Interviewer: The target is a fungal RlpA-like double-psi beta-barrel protein from Leotiomycetes, and the starting design is an 89-residue minibinder.

Target: MKITNFLYGVVAAIALLSGTADAISGVATYYSQQDAAGSCGVYHHDNEYIVALGYGWGHNSYCGRRVNIRNPKNGRFIQAVVADTCPGCEKTKLDVSEGLYVALVGELGLDPFAIDWNFA

Starting design: GLLREVLEEVKEELKEKYRDFLERYELEEDLDELFEQLMEARSKEEIYDVIEEAFKVMAEGLGKADRQILRRMGHILEKAIDEAFAEMQ

Backbone model:
Amino acid sequence: MKITNFLYGVVAAIALLSGTADAISGVATYYSQQDAAGSCGVYHHDNEYIVALGYGWGHNSYCGRRVNIRNPKNGRFIQAVVADTCPGCEKTKLDVSEGLYVALVGELGLDPFAIDWNFA
Amino acid sequence: GLLREVLEEVKEELKEKYRDFLERYELEEDLDELFEQLMEARSKEEIYDVIEEAFKVMAEGLGKADRQILRRMGHILEKAIDEAFAEMQ
């Protein structure tokens, strides 16, 4: 079945390329919600998986949007939700909740940490 | 116009609420510059470009706790700007 093997190989190659074409190489830092709602207007606990974006993404344009975050050192992959704005963050940086940081990195206290991420 | 009046009120509110923070880090002049540029902005997009650049400068050298104060200042400013634009529509 030479044609089916060729088509299967082509489809697999296209899927692999599509899966990494839009990844952003950046860094994660972390912050506490401190019992305050983020700029999107919804309160989240520090153990929820949320991110704050820099102003360069537009004001609140991505509220509620899902993001895929990858730790290239350990292979962890976690989805999170945009819930806030990070003053002073570059577009490639995510300021994440403490719980999300622990889930990605294993502990607090060592930021920034290199990540790859993309909007879902 | 309405946006200028809102910006003047917000500037004074931030200076009053965060006087000690602004003095400690010598950010009063940076805040003044931000608001001068905001008053010259011609679009919502330009307003947020100005905010982005100003907050990058103000955030340099701040630790996590102080960045949280800056975040709260940003939320106050953003809310006031959003309300002003909503009323203008």

How does the binder sit?

Designer: Structures and effects on binding all come from computation, not measurement. Binder helix 3 lays Y48, I51, E52 and F55 against target Y55, with Y48 also hydrogen-bonding to target H59. On helix 4, E78 and D82 hydrogen-bond to target Y55 and H59 respectively, R71 forms a salt bridge with target D95, and K64 forms one with target D111. This design is our reference until a mutant improves on it.

Interviewer: What does E78→R do?

Designer: The modelled interaction gets much weaker, and no reliable pose emerges. Binder E78 hydrogen-bonds to target Y55 and rests against H59. Arginine is longer and oppositely charged, probably a poor fit for that polar site.

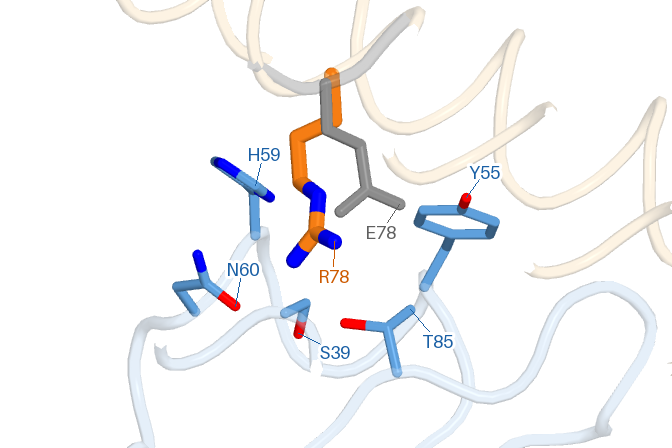
E78→R overlaid on the reference pose near target Y55 and H59, with the old side chain gray, the new one orange and target residues blue. Throughout, dashed lines are the polar contacts of just the one model drawn; the text counts only contacts that most of the models share.

Interviewer: And Q68→M, also on helix 4?

Designer: It weakens the modelled interaction. Methionine still lies against target Y31, but gives up glutamine's contact with target Q34 and its hydrogen bond to the S32 backbone. Binder Y48 also loses its bond to target H59, so the cost may not be purely local.

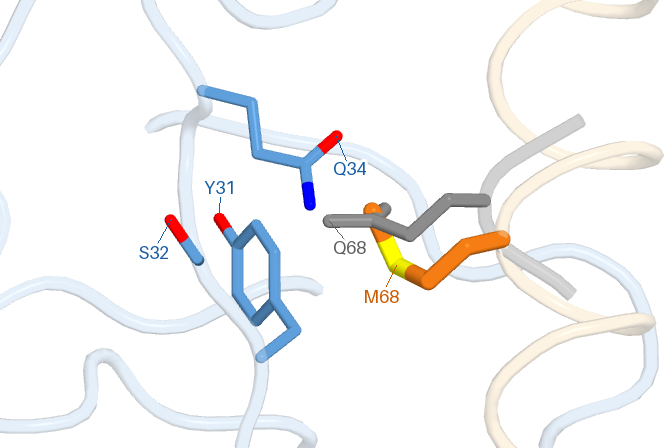
Q68→M beside target Y31, S32 and Q34.

Interviewer: How about R71→H, E78→Y and D82→Q together?

Designer: The modelled interaction is far weaker, with no trustworthy placement. Histidine is shorter than arginine and usually neutral, so unlikely to keep the bridge to target D95, and both acids facing target H59 disappear. Any of these could be responsible.

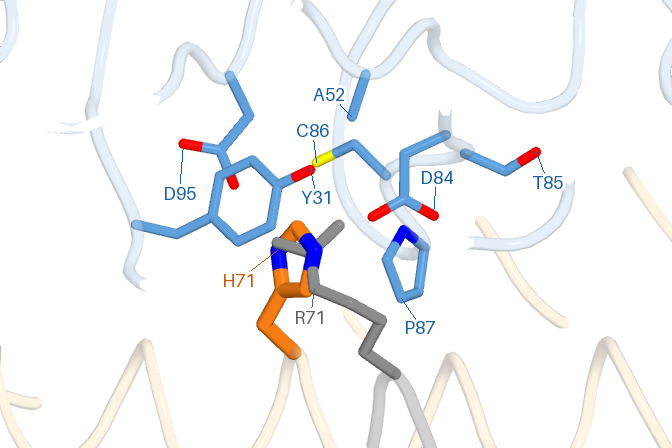
R71→H with target Y31, D84, T85 and D95.

Interviewer: What happens with G74→E?

Designer: A large weakening of the modelled interaction, and the pose becomes uncertain. Binder G74 only grazes target Y55. There may be little room for a long, charged side chain where helix 4 passes the target.

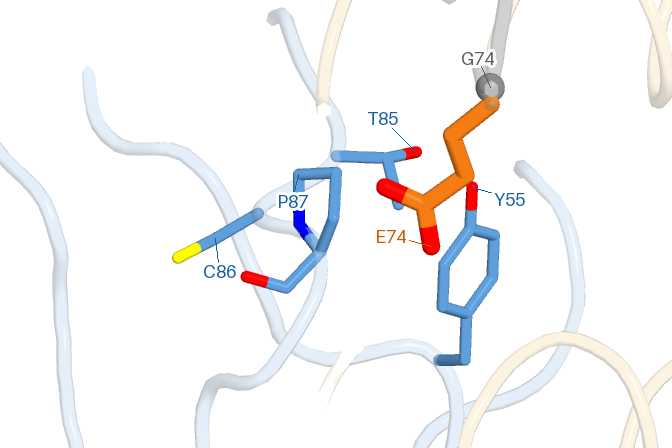
G74→E overlaid on the reference pose near target Y55, T85 and P87.

Interviewer: Take F55→K, K64→Y and L70→M.

Designer: That mutant's modelled interaction is much weaker, without a dependable pose. In the reference, binder F55 and L70 cover target P87, while K64 pairs with target D111. The changes put a charge on a hydrophobic patch and remove one from a salt bridge, but their effects can't be separated.

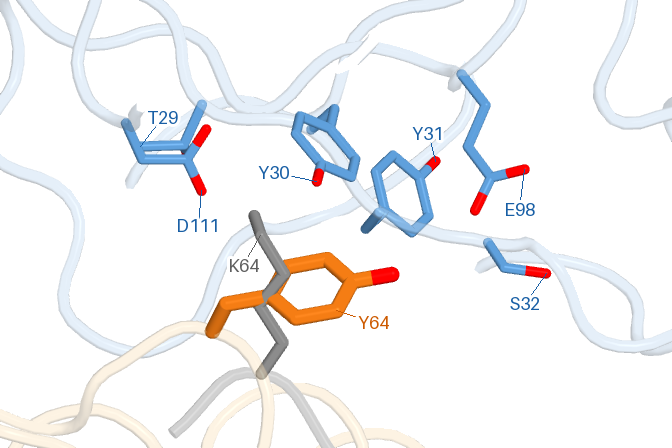
K64→Y near target Y30 and D111.

Interviewer: And F55→Q alone, on helix 3?

Designer: The modelled interaction gets weaker. Glutamine touches target Y55 and P87 just as phenylalanine does, but a polar amide probably suits those rings less well. The hydrogen bond from binder Y48 to target H59 also goes.

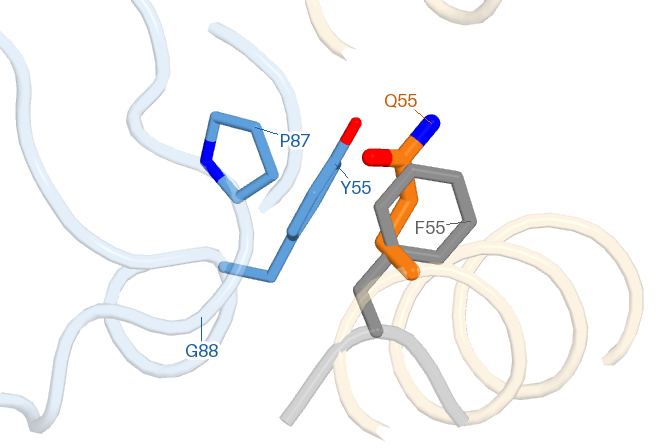
F55→Q against target Y55, P87 and G88.

Interviewer: What about I51→Y, E52→L and K64→I?

Designer: They leave the modelled interaction far weaker and the binder's position unresolved. Binder I51 and E52 both lean on target Y55, where a bulky tyrosine might crowd the fit, and isoleucine cannot pair with target D111. No single change can be blamed.

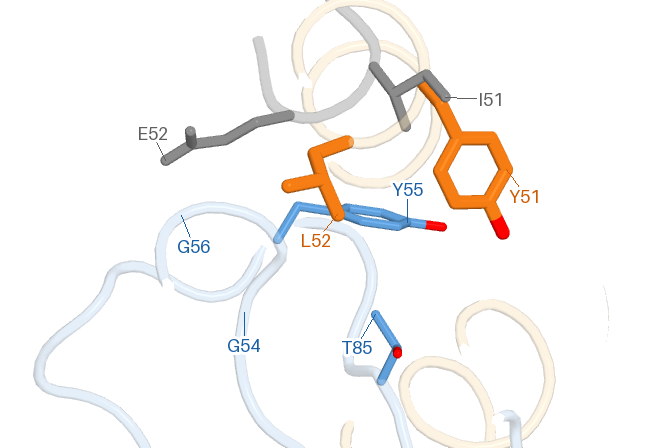
I51→Y and E52→L overlaid on the reference pose near target G54, Y55 and G56.

Interviewer: Suppose we combine Y48→L, K56→Y and L70→W.

Designer: The modelled interaction weakens sharply, with no convincing pose. Leucine cannot make binder Y48's hydrogen bond to target H59, and tryptophan adds bulk over target P87. Binder K56 only skims target G88 and E90 to begin with. Each change's share is unknown.

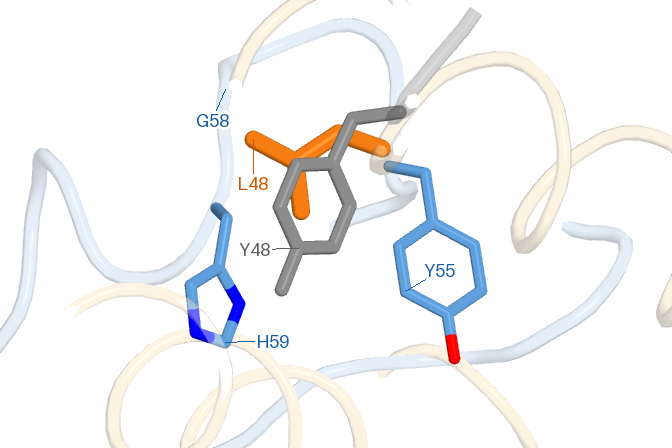
Y48→L overlaid on the reference pose near target Y55 and H59.

Interviewer: What does E78→D do?

Designer: The modelled interaction gets much stronger, and this mutant becomes the reference. Aspartate keeps the charge on a shorter arm, and hydrogen-bonds to target H59 as well as Y55.

The binder also resettles. Its R67 gains a salt bridge to target D111, K64 packs against that same acid, and Q68 moves its backbone hydrogen bond from target S32 to Y30. Binder E52 and F55 loosen their contact with target Y55 and P87 respectively. The shorter acid seems to allow better seating along helix 4.

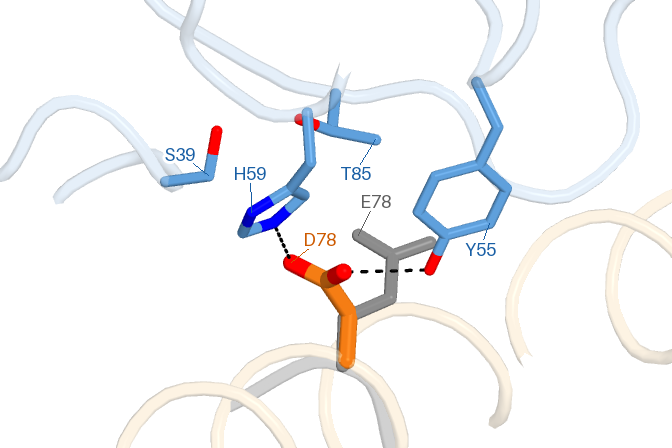
E78→D near target Y55 and H59, with the old binder overlaid on the new pose.

Interviewer: With D78 in place, what about E52→S?

Designer: The modelled interaction is essentially unchanged, so the reference stays. Binder E52 now only brushes target Y55 and the loop around G88, and serine does likewise. Binder K56 gains contact with target E90, to no evident benefit.

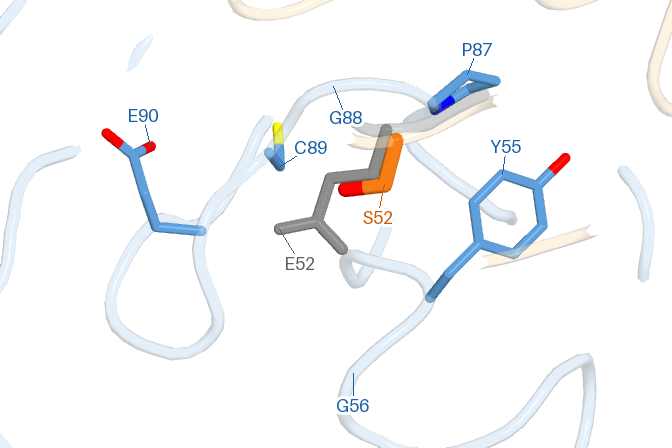
E52→S near target Y55 and the loop from P87 to E90.

Interviewer: And Q68→M, G74→V and H75→K?

Designer: Together they make the modelled interaction weaker. Valine reaches target P87 and lysine forms a salt bridge with target D84, but methionine drops the bond to the target Y30 backbone. Binder Y48 and R67 also lose their links to target H59 and D111. The new contacts apparently don't make up for the lost ones.

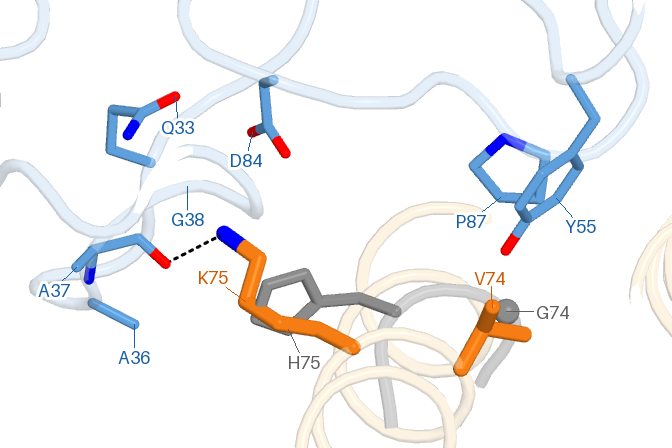
H75→K and G74→V near target D84 and P87.

Interviewer: How does E52→M with K64→Q and R71→L fare?

Designer: Its modelled interaction is much weaker. Binder R71 bridges target D84 and D95 and hydrogen-bonds to the T85 backbone, and leucine does none of this. Q64 stays against target Y30 but loses the backbone bond and the D111 bridge, while M52 touches target G88. Stripping positive charges from beside target acids is a plausible cause, though neither loss is isolated.

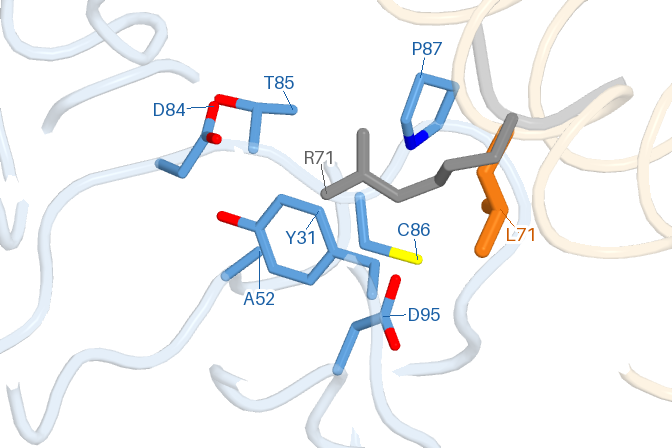
R71→L among target Y31, D84, T85 and D95.

Interviewer: What about Q68→M alone, on the D78 reference?

Designer: Here the modelled interaction gets far weaker. Methionine cannot hydrogen-bond to the target Y30 backbone and hardly reaches Y31. The bridges from binder R67 to target D111 and from R71 to target D84 also vanish, suggesting that glutamine helps position helix 4 in this sequence.

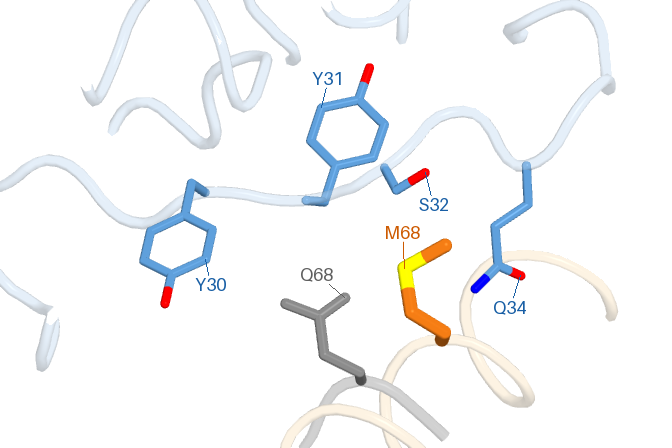
Q68→M near target Y30, Y31, S32 and Q34.

Interviewer: Consider E52→Q, F55→M and K64→E.

Designer: The modelled interaction holds about level, and the reference stays. Binder Q52 hydrogen-bonds to the backbone of target G88 and C89, and M55 nestles against P87 and G88. E64 shifts to target L110 and P112, both bridges to D111 disappear, and binder R71 loses its bridge to target D84. Gains on helix 3 may offset losses on helix 4.

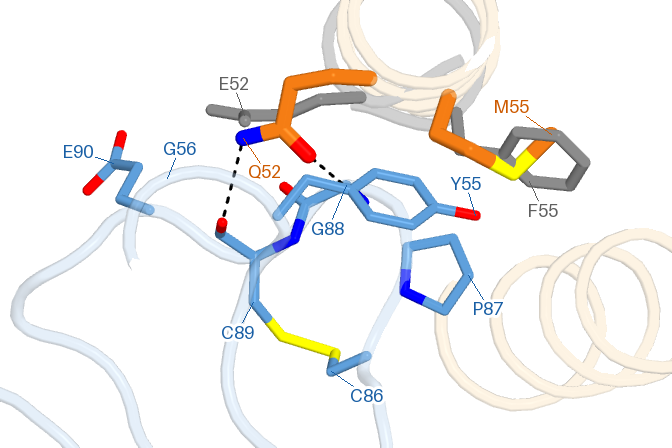
E52→Q and F55→M beside target P87, G88 and C89.

Interviewer: What does Y48→F do?

Designer: It greatly weakens the modelled interaction. The ring still packs against target Y55 and H59, but without the hydroxyl there is no hydrogen bond to H59. Farther away, binder R67 loses its bridge to target D111, and Q68 its bond to target Y30. That hydroxyl may help hold the whole pose.

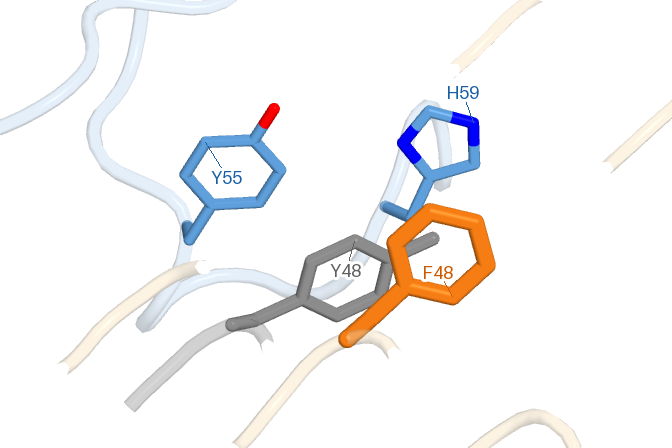
Y48→F against target Y55 and H59.

Interviewer: And R67→N, on helix 4?

Designer: The modelled interaction becomes much weaker. Arginine reaches target D111, whereas short, neutral asparagine makes no lasting contact. Binder Y48 and Q68 also lose their hydrogen bonds to the target, so the effect seems to spread beyond the salt bridge.

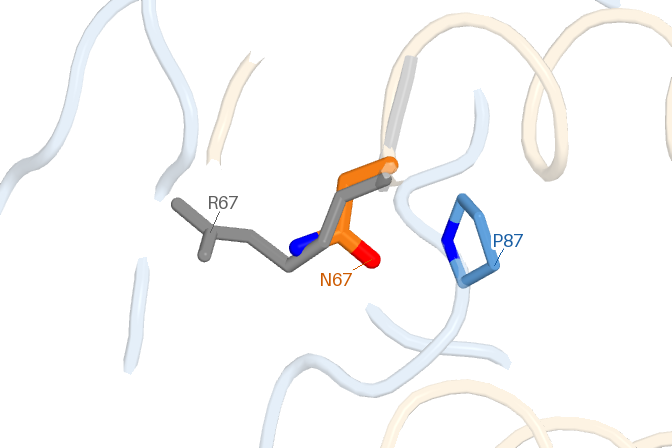
R67→N near target P87, with the old binder overlaid on the new pose.

Interviewer: What about Y25→H, E52→S and Q68→M?

Designer: The modelled interaction gets stronger, making this the new reference. Binder S52 hydrogen-bonds to the target P87 backbone, and K56 packs against target E90. M68 loses the bond to target Y30, yet the R67 and R71 salt bridges survive this time. Position 25, on helix 1, makes no steady target contact with either side chain.

Alone, E52→S is neutral and Q68→M weakens the modelled interaction, while Y25→H never appears by itself. The contacts don't fully explain the gain, so the credit belongs to the combination.

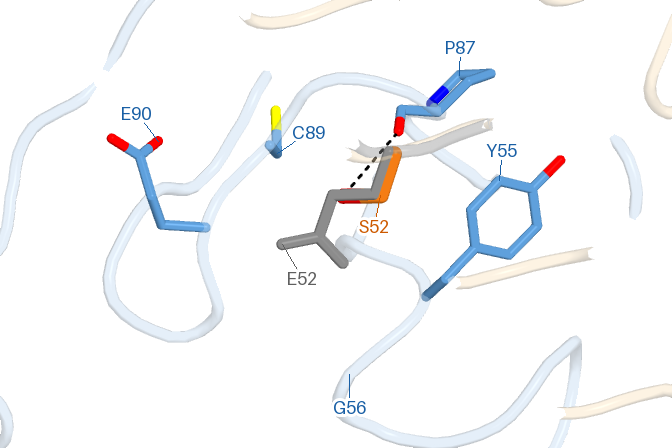
E52→S beside target P87, C89 and E90.

Interviewer: Which design comes out best overall?

Designer: That one, carrying Y25→H, E52→S, Q68→M and E78→D. Its modelled interaction is much stronger than the starting design's, and its interface is confidently predicted.

Final design: GLLREVLEEVKEELKEKYRDFLERHELEEDLDELFEQLMEARSKEEIYDVISEAFKVMAEGLGKADRMILRRMGHILDKAIDEAFAEMQ

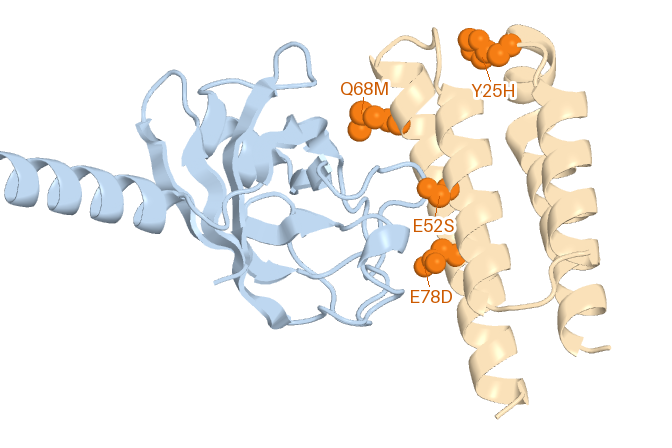
The final complex, with the target pale blue, the binder pale orange and side chains that differ from the start as orange spheres.

Interviewer: So what does this target want from a binder?

Designer: Around target Y55 and H59, the predictions favor tyrosine at binder position 48, hydroxyl included, and a short acid at 78, with I51 and D82 packing alongside. Toward the target's acids, they favor long, positive side chains: R71 for D84 and D95, and R67 for D111. K64 joins that bridge, though one combination replaces it at no net predicted cost. Position 52 accepts serine or glutamine, which can bond to the backbone of the target's P87 loop.

The predictions disfavor arginine at binder position 78, glutamate at 74, phenylalanine at 48, asparagine at 67 and, in the starting pose, glutamine at 55. At 68 they favor keeping glutamine unless methionine comes with H25 and S52, a reminder that a change's effect can depend on the rest of the binder.